Substitutions in a minibinder against bacterial cytochrome c

The target was a bacterial cytochrome c.

Target sequence: MLSVGCSEVEHHHGEQLSNPYLTSDTRQPIPLSSSAGKEHRAVMLQHLETIQVIMNALVEEDYELAKGLTESHLGFFMHRQAMAYQQPENFPPAYHDLAMAHHAAAEELARIIPTKDLKQILPQFNNVLKACVACHLEFKVITGS

Starting binder sequence: PPMRVYRLRFRYKGRRYTLTVSAPADADESDEKAQIRALLKFLPREFRRRAFRAFLRERRRQR

Folding the sequences together gives this model.
């Protein structure tokens, strides 16, 4: 559990803390310009916010809203728009494969939501989340000067 | 090109929503509005109307 809104700091300047659960970061770097990196980060935050709003819509049993948000913000429509401004040529094929899987899972979720059956909806929502997590576990965006 | 980002805050069915939308910063007004409308077209009619009104409000504020 991380401290939230806390000004707690580690005062180990120039030295790294030894932590038995921290290993070297083996994620594949994706080099982007400063501008493209800011766009990528904004899109990732937008995805997270949208996921929260979709979950809230499901909690409220507003399946029409949940479906619409899933289609508009997690599906292929938004992906094509967002990638045009993030230097898509700098992302490796494996990243694009995961992104396609994520968006395909979101399109399938949108198709399932009208069933109003949480026992079908929640596993598919989890598939969408797994694809997000897989991408974050595999890649890191770096911005070189 | 950089993106212009809008945080849309509005009420719908008694709850407050925050929805982030974006469009290219170099888009002219009509292109920007069209792109935002396309993002919202899948949403229920009343939610879409409130979200778009919030977009216009936020767009005006940022000018």
């Amino acid at each position: 559990m991380l401290s939230v809104g806390c000004s707690e700091v580690e005062h180990h300047h120039g030295e790294q803390l030894s932590n038995p659960y921290l290993t070297s970061d083996t994620r594949q770097p994706i080099p982007l310009s400063s501008s493209a990196g800011k766009e990528h980060r904004a899109v990732m935050l937008q995805h997270l916010e949208t996921i929260q709003v979709i979950m809230n819509a499901l909690v409220e049993e507003d399946y029409e809203l949940a479906k619409g948000l899933t289609e508009s913000h997690l599906g292929f429509f938004m992906h094509r728009q967002a990638m045009a401004y993030q230097q898509p040529e700098n992302f490796p094929p494996a990243y694009h494969d995961l992104a396609m899987a994520h968006h395909a899972a979101a399109e399938e979720l949108a198709r399932i939501i009208p069933t109003k059956d949480l026992k079908q909806i929640l596993p598919q929502f989890n598939n969408v989340l797994k694809a997000c997590v897989a991408c974050h576990l595999e890649f890191k965006v770096i911005t070189g000067s | 090109p950089p993106m212009r980002v809008y945080r849309l805050r509005f009420r719908y069915k008694g709850r407050r929503y925050t929805l982030t939308v974006s469009a290219p910063a170099d888009a002219d007004e009509s292109d920007e509005k069209a792109q935002i409308r396309a993002l919202l077209k899948f949403l229920p009619r009343e939610f879409r109307r409130r979200a778009f009104r919030a977009f216009l409000r936020e767009r005006r504020r940022q000018r």

All structures and binding outcomes here are computational predictions, and none was measured.

1. The starting binder served as the first reference, and the first design carried L39→Y + P44→W. The binder's helical L39 had rested against target F77, and its loop residue P44 against target E64 and L65. The predicted verdict was strongly detrimental, and the pair was dropped. No reliable bound arrangement emerged. Added bulk or the loss of proline's rigidity could have been responsible, but the two substitutions could not be separated.

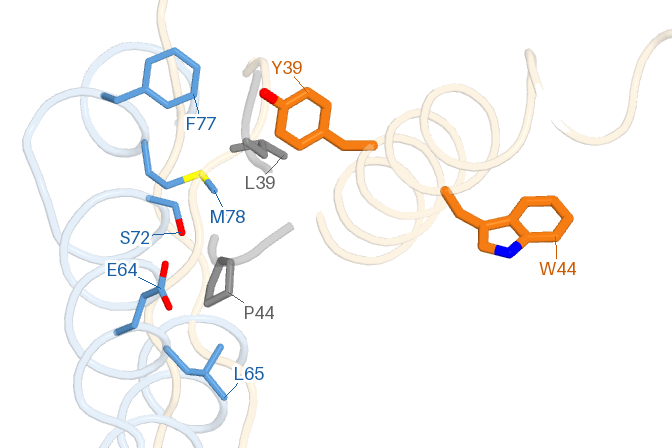
P44→W + L39→Y laid onto the reference pose near target E64, L65 and F77, with old side chains gray, new ones orange and target residues blue. Dashes in these pictures mark polar contacts in a single prediction; some don't hold up in repeat predictions, and the text doesn't count them.

2. Y12→E + L19→I altered both binder strands, where Y12 had contacted target L65 and L19 had contacted target H73. Carrying this pair, the binder was predicted to interact far more weakly than the reference, which was kept. Its position on the target became uncertain. A charged glutamate is a poor partner for leucine, although isoleucine's different branching may also have mattered.

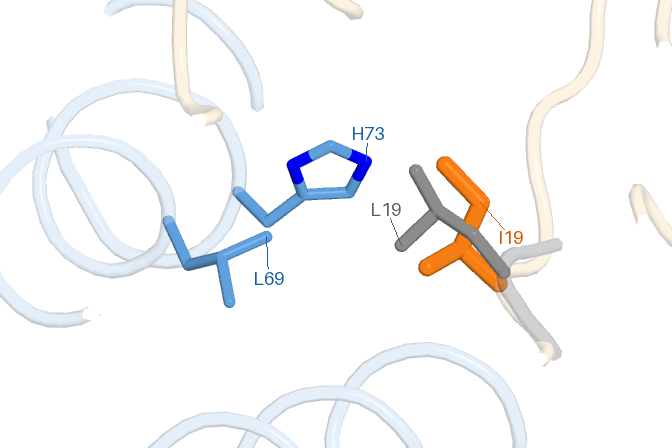
L19→I laid onto the reference pose beside target L69 and H73.

3. L39→Q put a polar amide in place of the leucine that touched target F77. The predicted effect on affinity was neutral, and leucine was retained. Glutamine lay against target M78 instead, suggesting that this position could trade one modest contact for another.

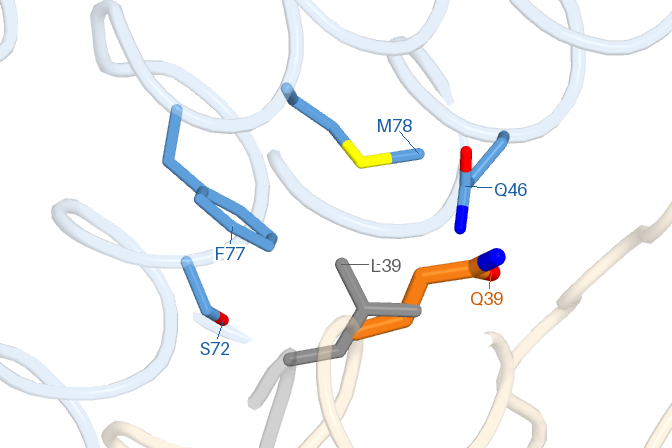
L39→Q with target Q46, S72, F77 and M78.

4. R7→S + A38→F replaced a first-strand arginine that formed a salt bridge with target E49 and a helical alanine that touched target F77. Set against the reference, this design was a much weaker predicted binder and was discarded. It had no dependable placement on the target. Serine cannot supply the charge pair, and phenylalanine may have crowded F77, so either could have contributed.

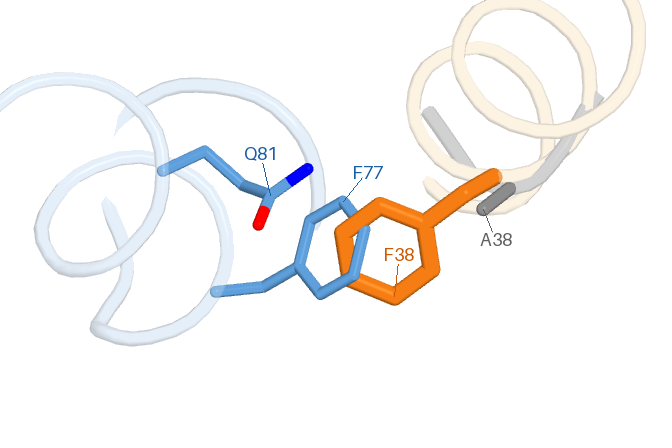
A38→F laid onto the reference pose near target F77 and Q81.

5. E46→G removed a side chain from the binder's second helix that had no consistent contact with the target. In the prediction, it seemed favorable to binding, and this design became the reference. Glycine made no steady contact either, but binder M3 now reached target Q81, binder L39 reached target S72, and the backbone of binder T20 hydrogen-bonded to target H73. The benefit was presumably indirect, perhaps from a small adjustment of the fold or from less negative charge near an acidic target surface.

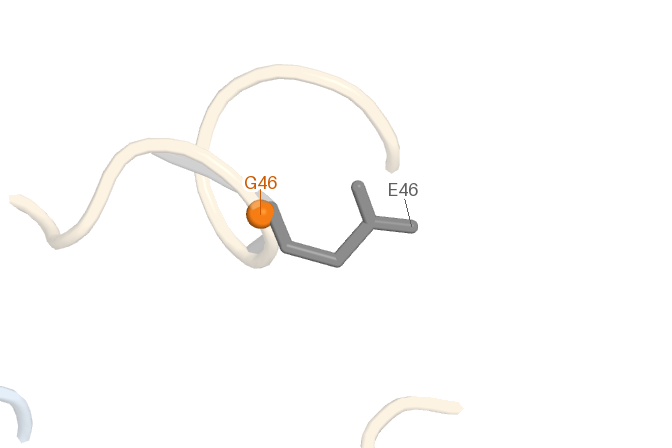
E46→G, with no target residue close enough to be drawn.

6. L43→Q + F47→L changed a binder loop leucine that covered target G68 and L69 and a second-helix phenylalanine that met target L65. Predicted binding showed a large loss relative to the reference, and neither substitution was kept. The complex could not be modelled with confidence. One side chain had become polar and the other smaller, which plausibly weakened the cover over this nonpolar patch.

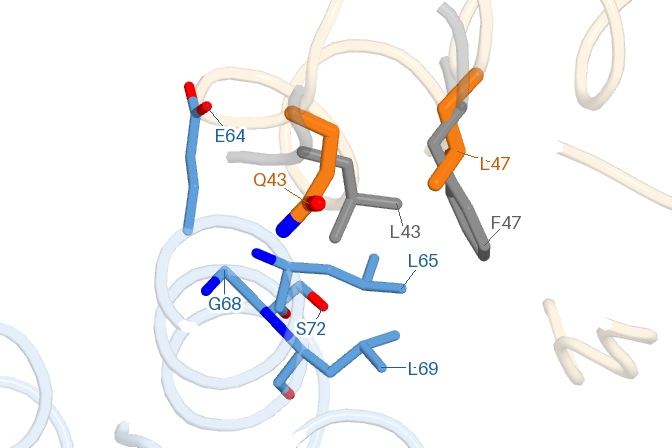
L43→Q + F47→L laid onto the reference pose near target L65, G68 and L69.

7. L43→Y changed only the binder leucine over target G68 and L69. The computed verdict was severely detrimental, so the reference stood. No trustworthy binding geometry was found. Glycine leaves a shallow hollow on a helix, and this one may have suited leucine but not a long ring ending in a polar hydroxyl.

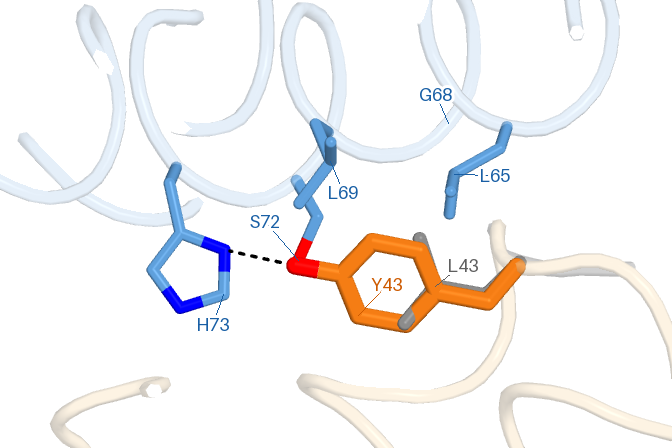
L43→Y with target L65, G68, L69, S72 and H73.

8. L39→W enlarged a binder residue that by now touched target S72, H73, F77 and M78. With tryptophan there, the modelled interaction was stronger than that of the reference, and the substitution was carried forward. The indole kept H73, F77 and M78, gave up S72 and reached target Q81, which binder M3 ceased to touch. Its broad face probably covered these aromatic and methionine side chains better than leucine or glutamine could. The tyrosine of design 1 was no fair comparison, since it had come with P44→W.

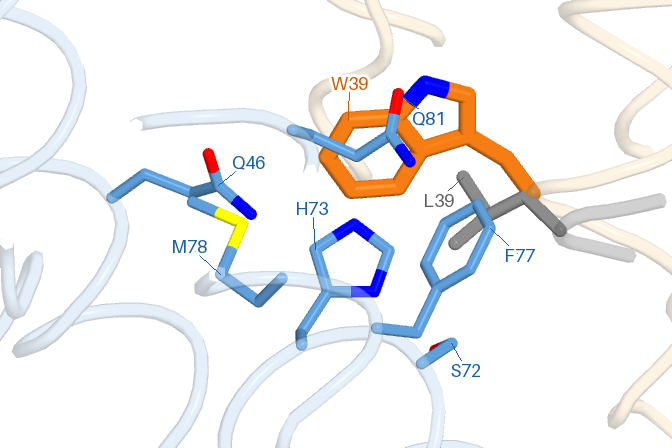
L39→W with target S72, H73, F77, M78 and Q81.

9. Y17→N + A38→L replaced a second-strand tyrosine lying on target V53 and L65, along with the alanine beside target F77. The pair was predicted to reduce affinity sharply and was set aside. No convincing complex formed in the model. Small, polar asparagine would be a poor cover for valine and leucine, but leucine at binder position 38 may have shared the blame.

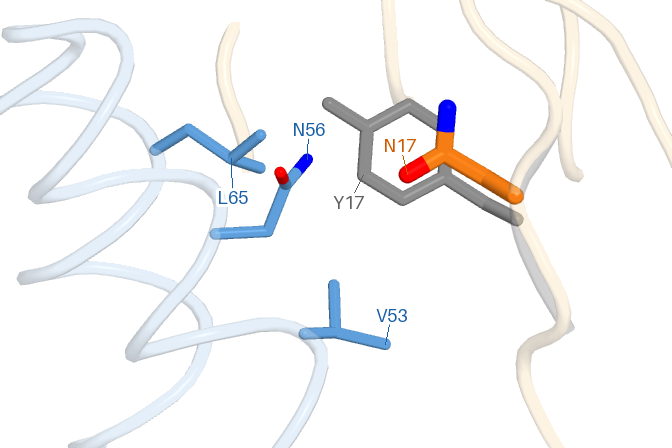
Y17→N with target V53, N56 and L65.

10. S22→W + A38→E changed a second-strand serine with no lasting target contact and, again, the alanine beside target F77. This design was a stronger predicted binder than the reference and replaced it. Binder W22 settled against target V43, M78, Q81 and Y85 and hydrogen-bonded to the backbone of Q81. Binder E38 still touched F77, and binder M3 gained target A84. Filling an unused, largely nonpolar site was an attractive explanation, but neither substitution was tried alone, so the gain belonged to the pair.

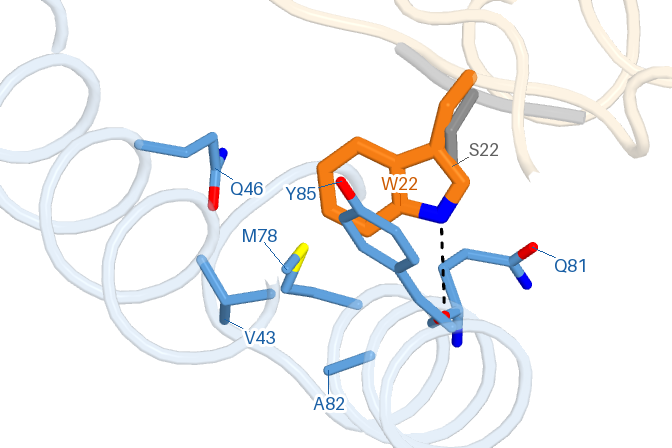
S22→W with target V43, M78, Q81 and Y85.

11. F42→P replaced a binder loop ring that spanned target G68, E71, S72 and F77. It appeared unfavorable to predicted binding, and phenylalanine stayed. Proline kept the other contacts but fell short of F77. Elsewhere, binder R15 lost target N56, binder M3 shifted from target A84 to E39, and binder W22 added target Q46. The missing aromatic contact was a likely cause, possibly compounded by proline's constraint on the backbone.

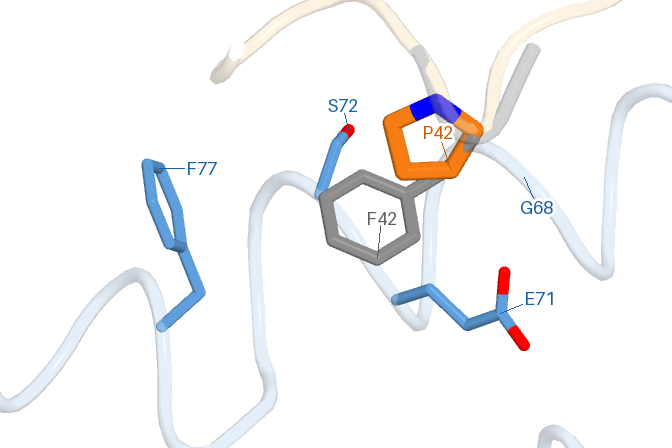
F42→P with target G68, E71, S72 and F77.

12. L43→F placed a ring without a hydroxyl where binder leucine met target G68 and L69. The computed result was a loss of binding relative to the reference, so leucine remained. Phenylalanine additionally touched target L65 and S72, but binder F47 lost its contact with target L69. Together with design 7, this suggested that a ring was too bulky here and that a hydroxyl made matters worse. Touching more residues did not mean fitting better.

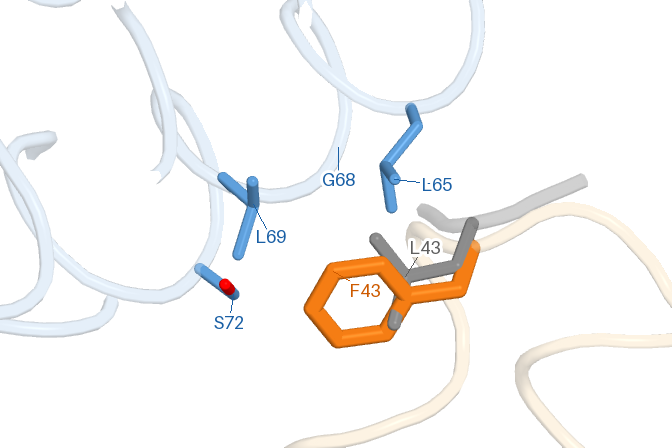
L43→F with target L65, G68, L69 and S72.

13. P1→S changed the binder's first residue, which only grazed target E39, A84, Y85 and Q87. The predicted verdict was inconsequential, and the substitution was not adopted. Serine formed a hydrogen bond to target E39. At an exposed chain end, such a bond probably offers little over bonding to water.

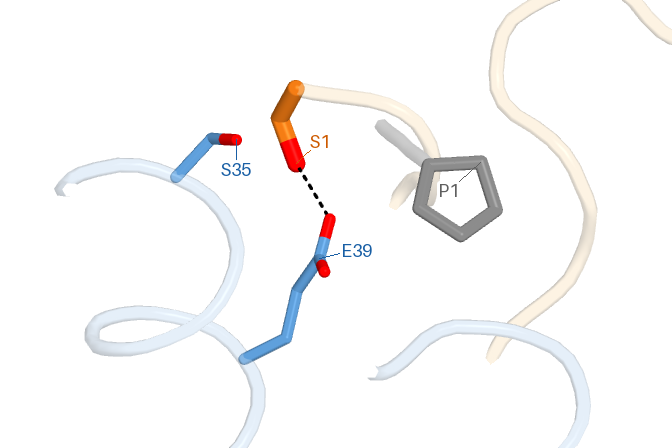
P1→S near target S35 and E39, with the old binder laid onto the new pose.

14. F47→L, now on its own, shortened the binder side chain resting on target L65 and L69. The binder was expected to hold the target more weakly than the reference, which was unchanged. Leucine only brushed L65. Binder L43 also lost target G68, and binder W22 lost its hydrogen bond to target Q81, amid rearranged contacts at the binder's N-terminus. The ring's reach evidently mattered, and its loss may have accounted for part of the drop in design 6.

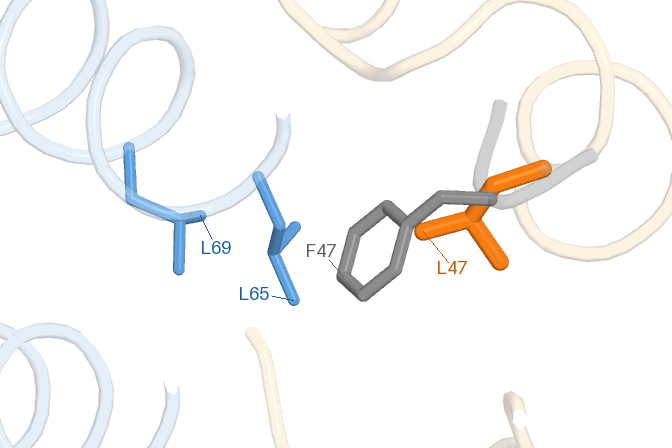
F47→L with target L65 and L69.

15. E38→M exchanged the binder glutamate beside target F77 for an uncharged side chain of similar length. It was classed as affinity-reducing in the prediction, and glutamate was kept. Methionine still touched F77, while binder M3 moved from target A84 to E39 and binder W22 added target Q46. These contacts did not explain the loss. A partly exposed position might prefer a polar tip, consistent with designs 4 and 9, although both had included another substitution.

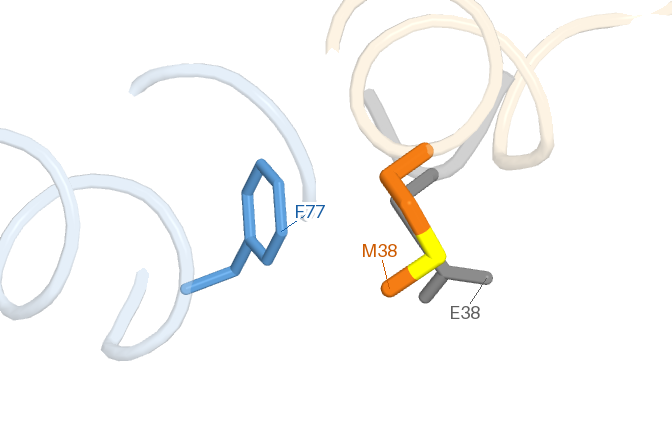
E38→M beside target F77.

16. F42→Y added a hydroxyl to the binder ring lying across target G68, E71, S72 and F77. This design was an equivalent predicted binder and did not displace the reference. Tyrosine preserved all those contacts, and new ones from binder P1, T18 and L19 brought no net gain. Unlike proline, it still reached F77, which supported the idea that the ring was the useful feature.

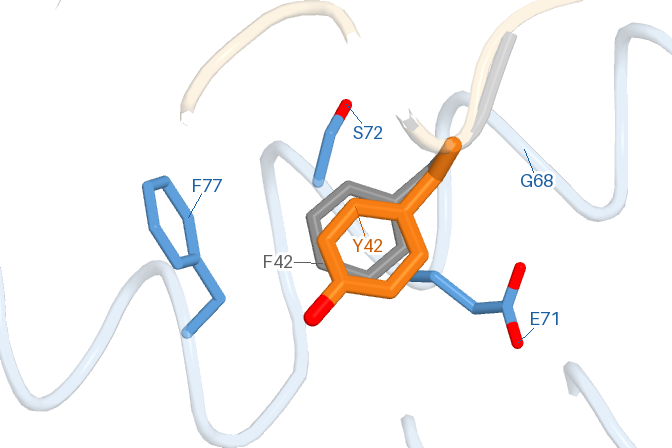
F42→Y with target G68, E71, S72 and F77.

The best design overall was design 10, which combined S22→W + A38→E + L39→W + E46→G. Its interface was modelled with confidence, and its predicted binding was far better than that of the starting binder.

Final binder sequence: PPMRVYRLRFRYKGRRYTLTVWAPADADESDEKAQIREWLKFLPRGFRRRAFRAFLRERRRQR

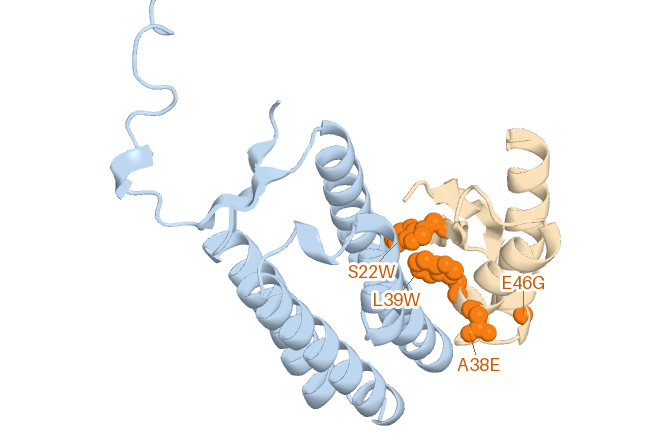
The final complex, with the target pale blue, the binder pale orange and side chains that differ from the start shown as orange spheres.

For this target, the predictions favored broad aromatic cover of the region around target F77, M78 and Q81. That meant tryptophan at binder position 39, phenylalanine or tyrosine at 42, and tryptophan at 22 together with glutamate at 38. The patch at target L65, G68 and L69 called for a closer fit, with leucine at binder position 43 and phenylalanine at 47. Glycine was preferred to glutamate at binder position 46, despite making no steady contact.

Binder Y12, Y17, L19 and P44 supplied further packing, while binder R7, K13 and R15 paired with target E49, D62 and E60, respectively. These were sensible to preserve, although none was tested alone. The predictions argued against rings at binder position 43, proline at 42, leucine at 47 and methionine at 38, and gave no reward for an extra hydrogen bond at the N-terminus.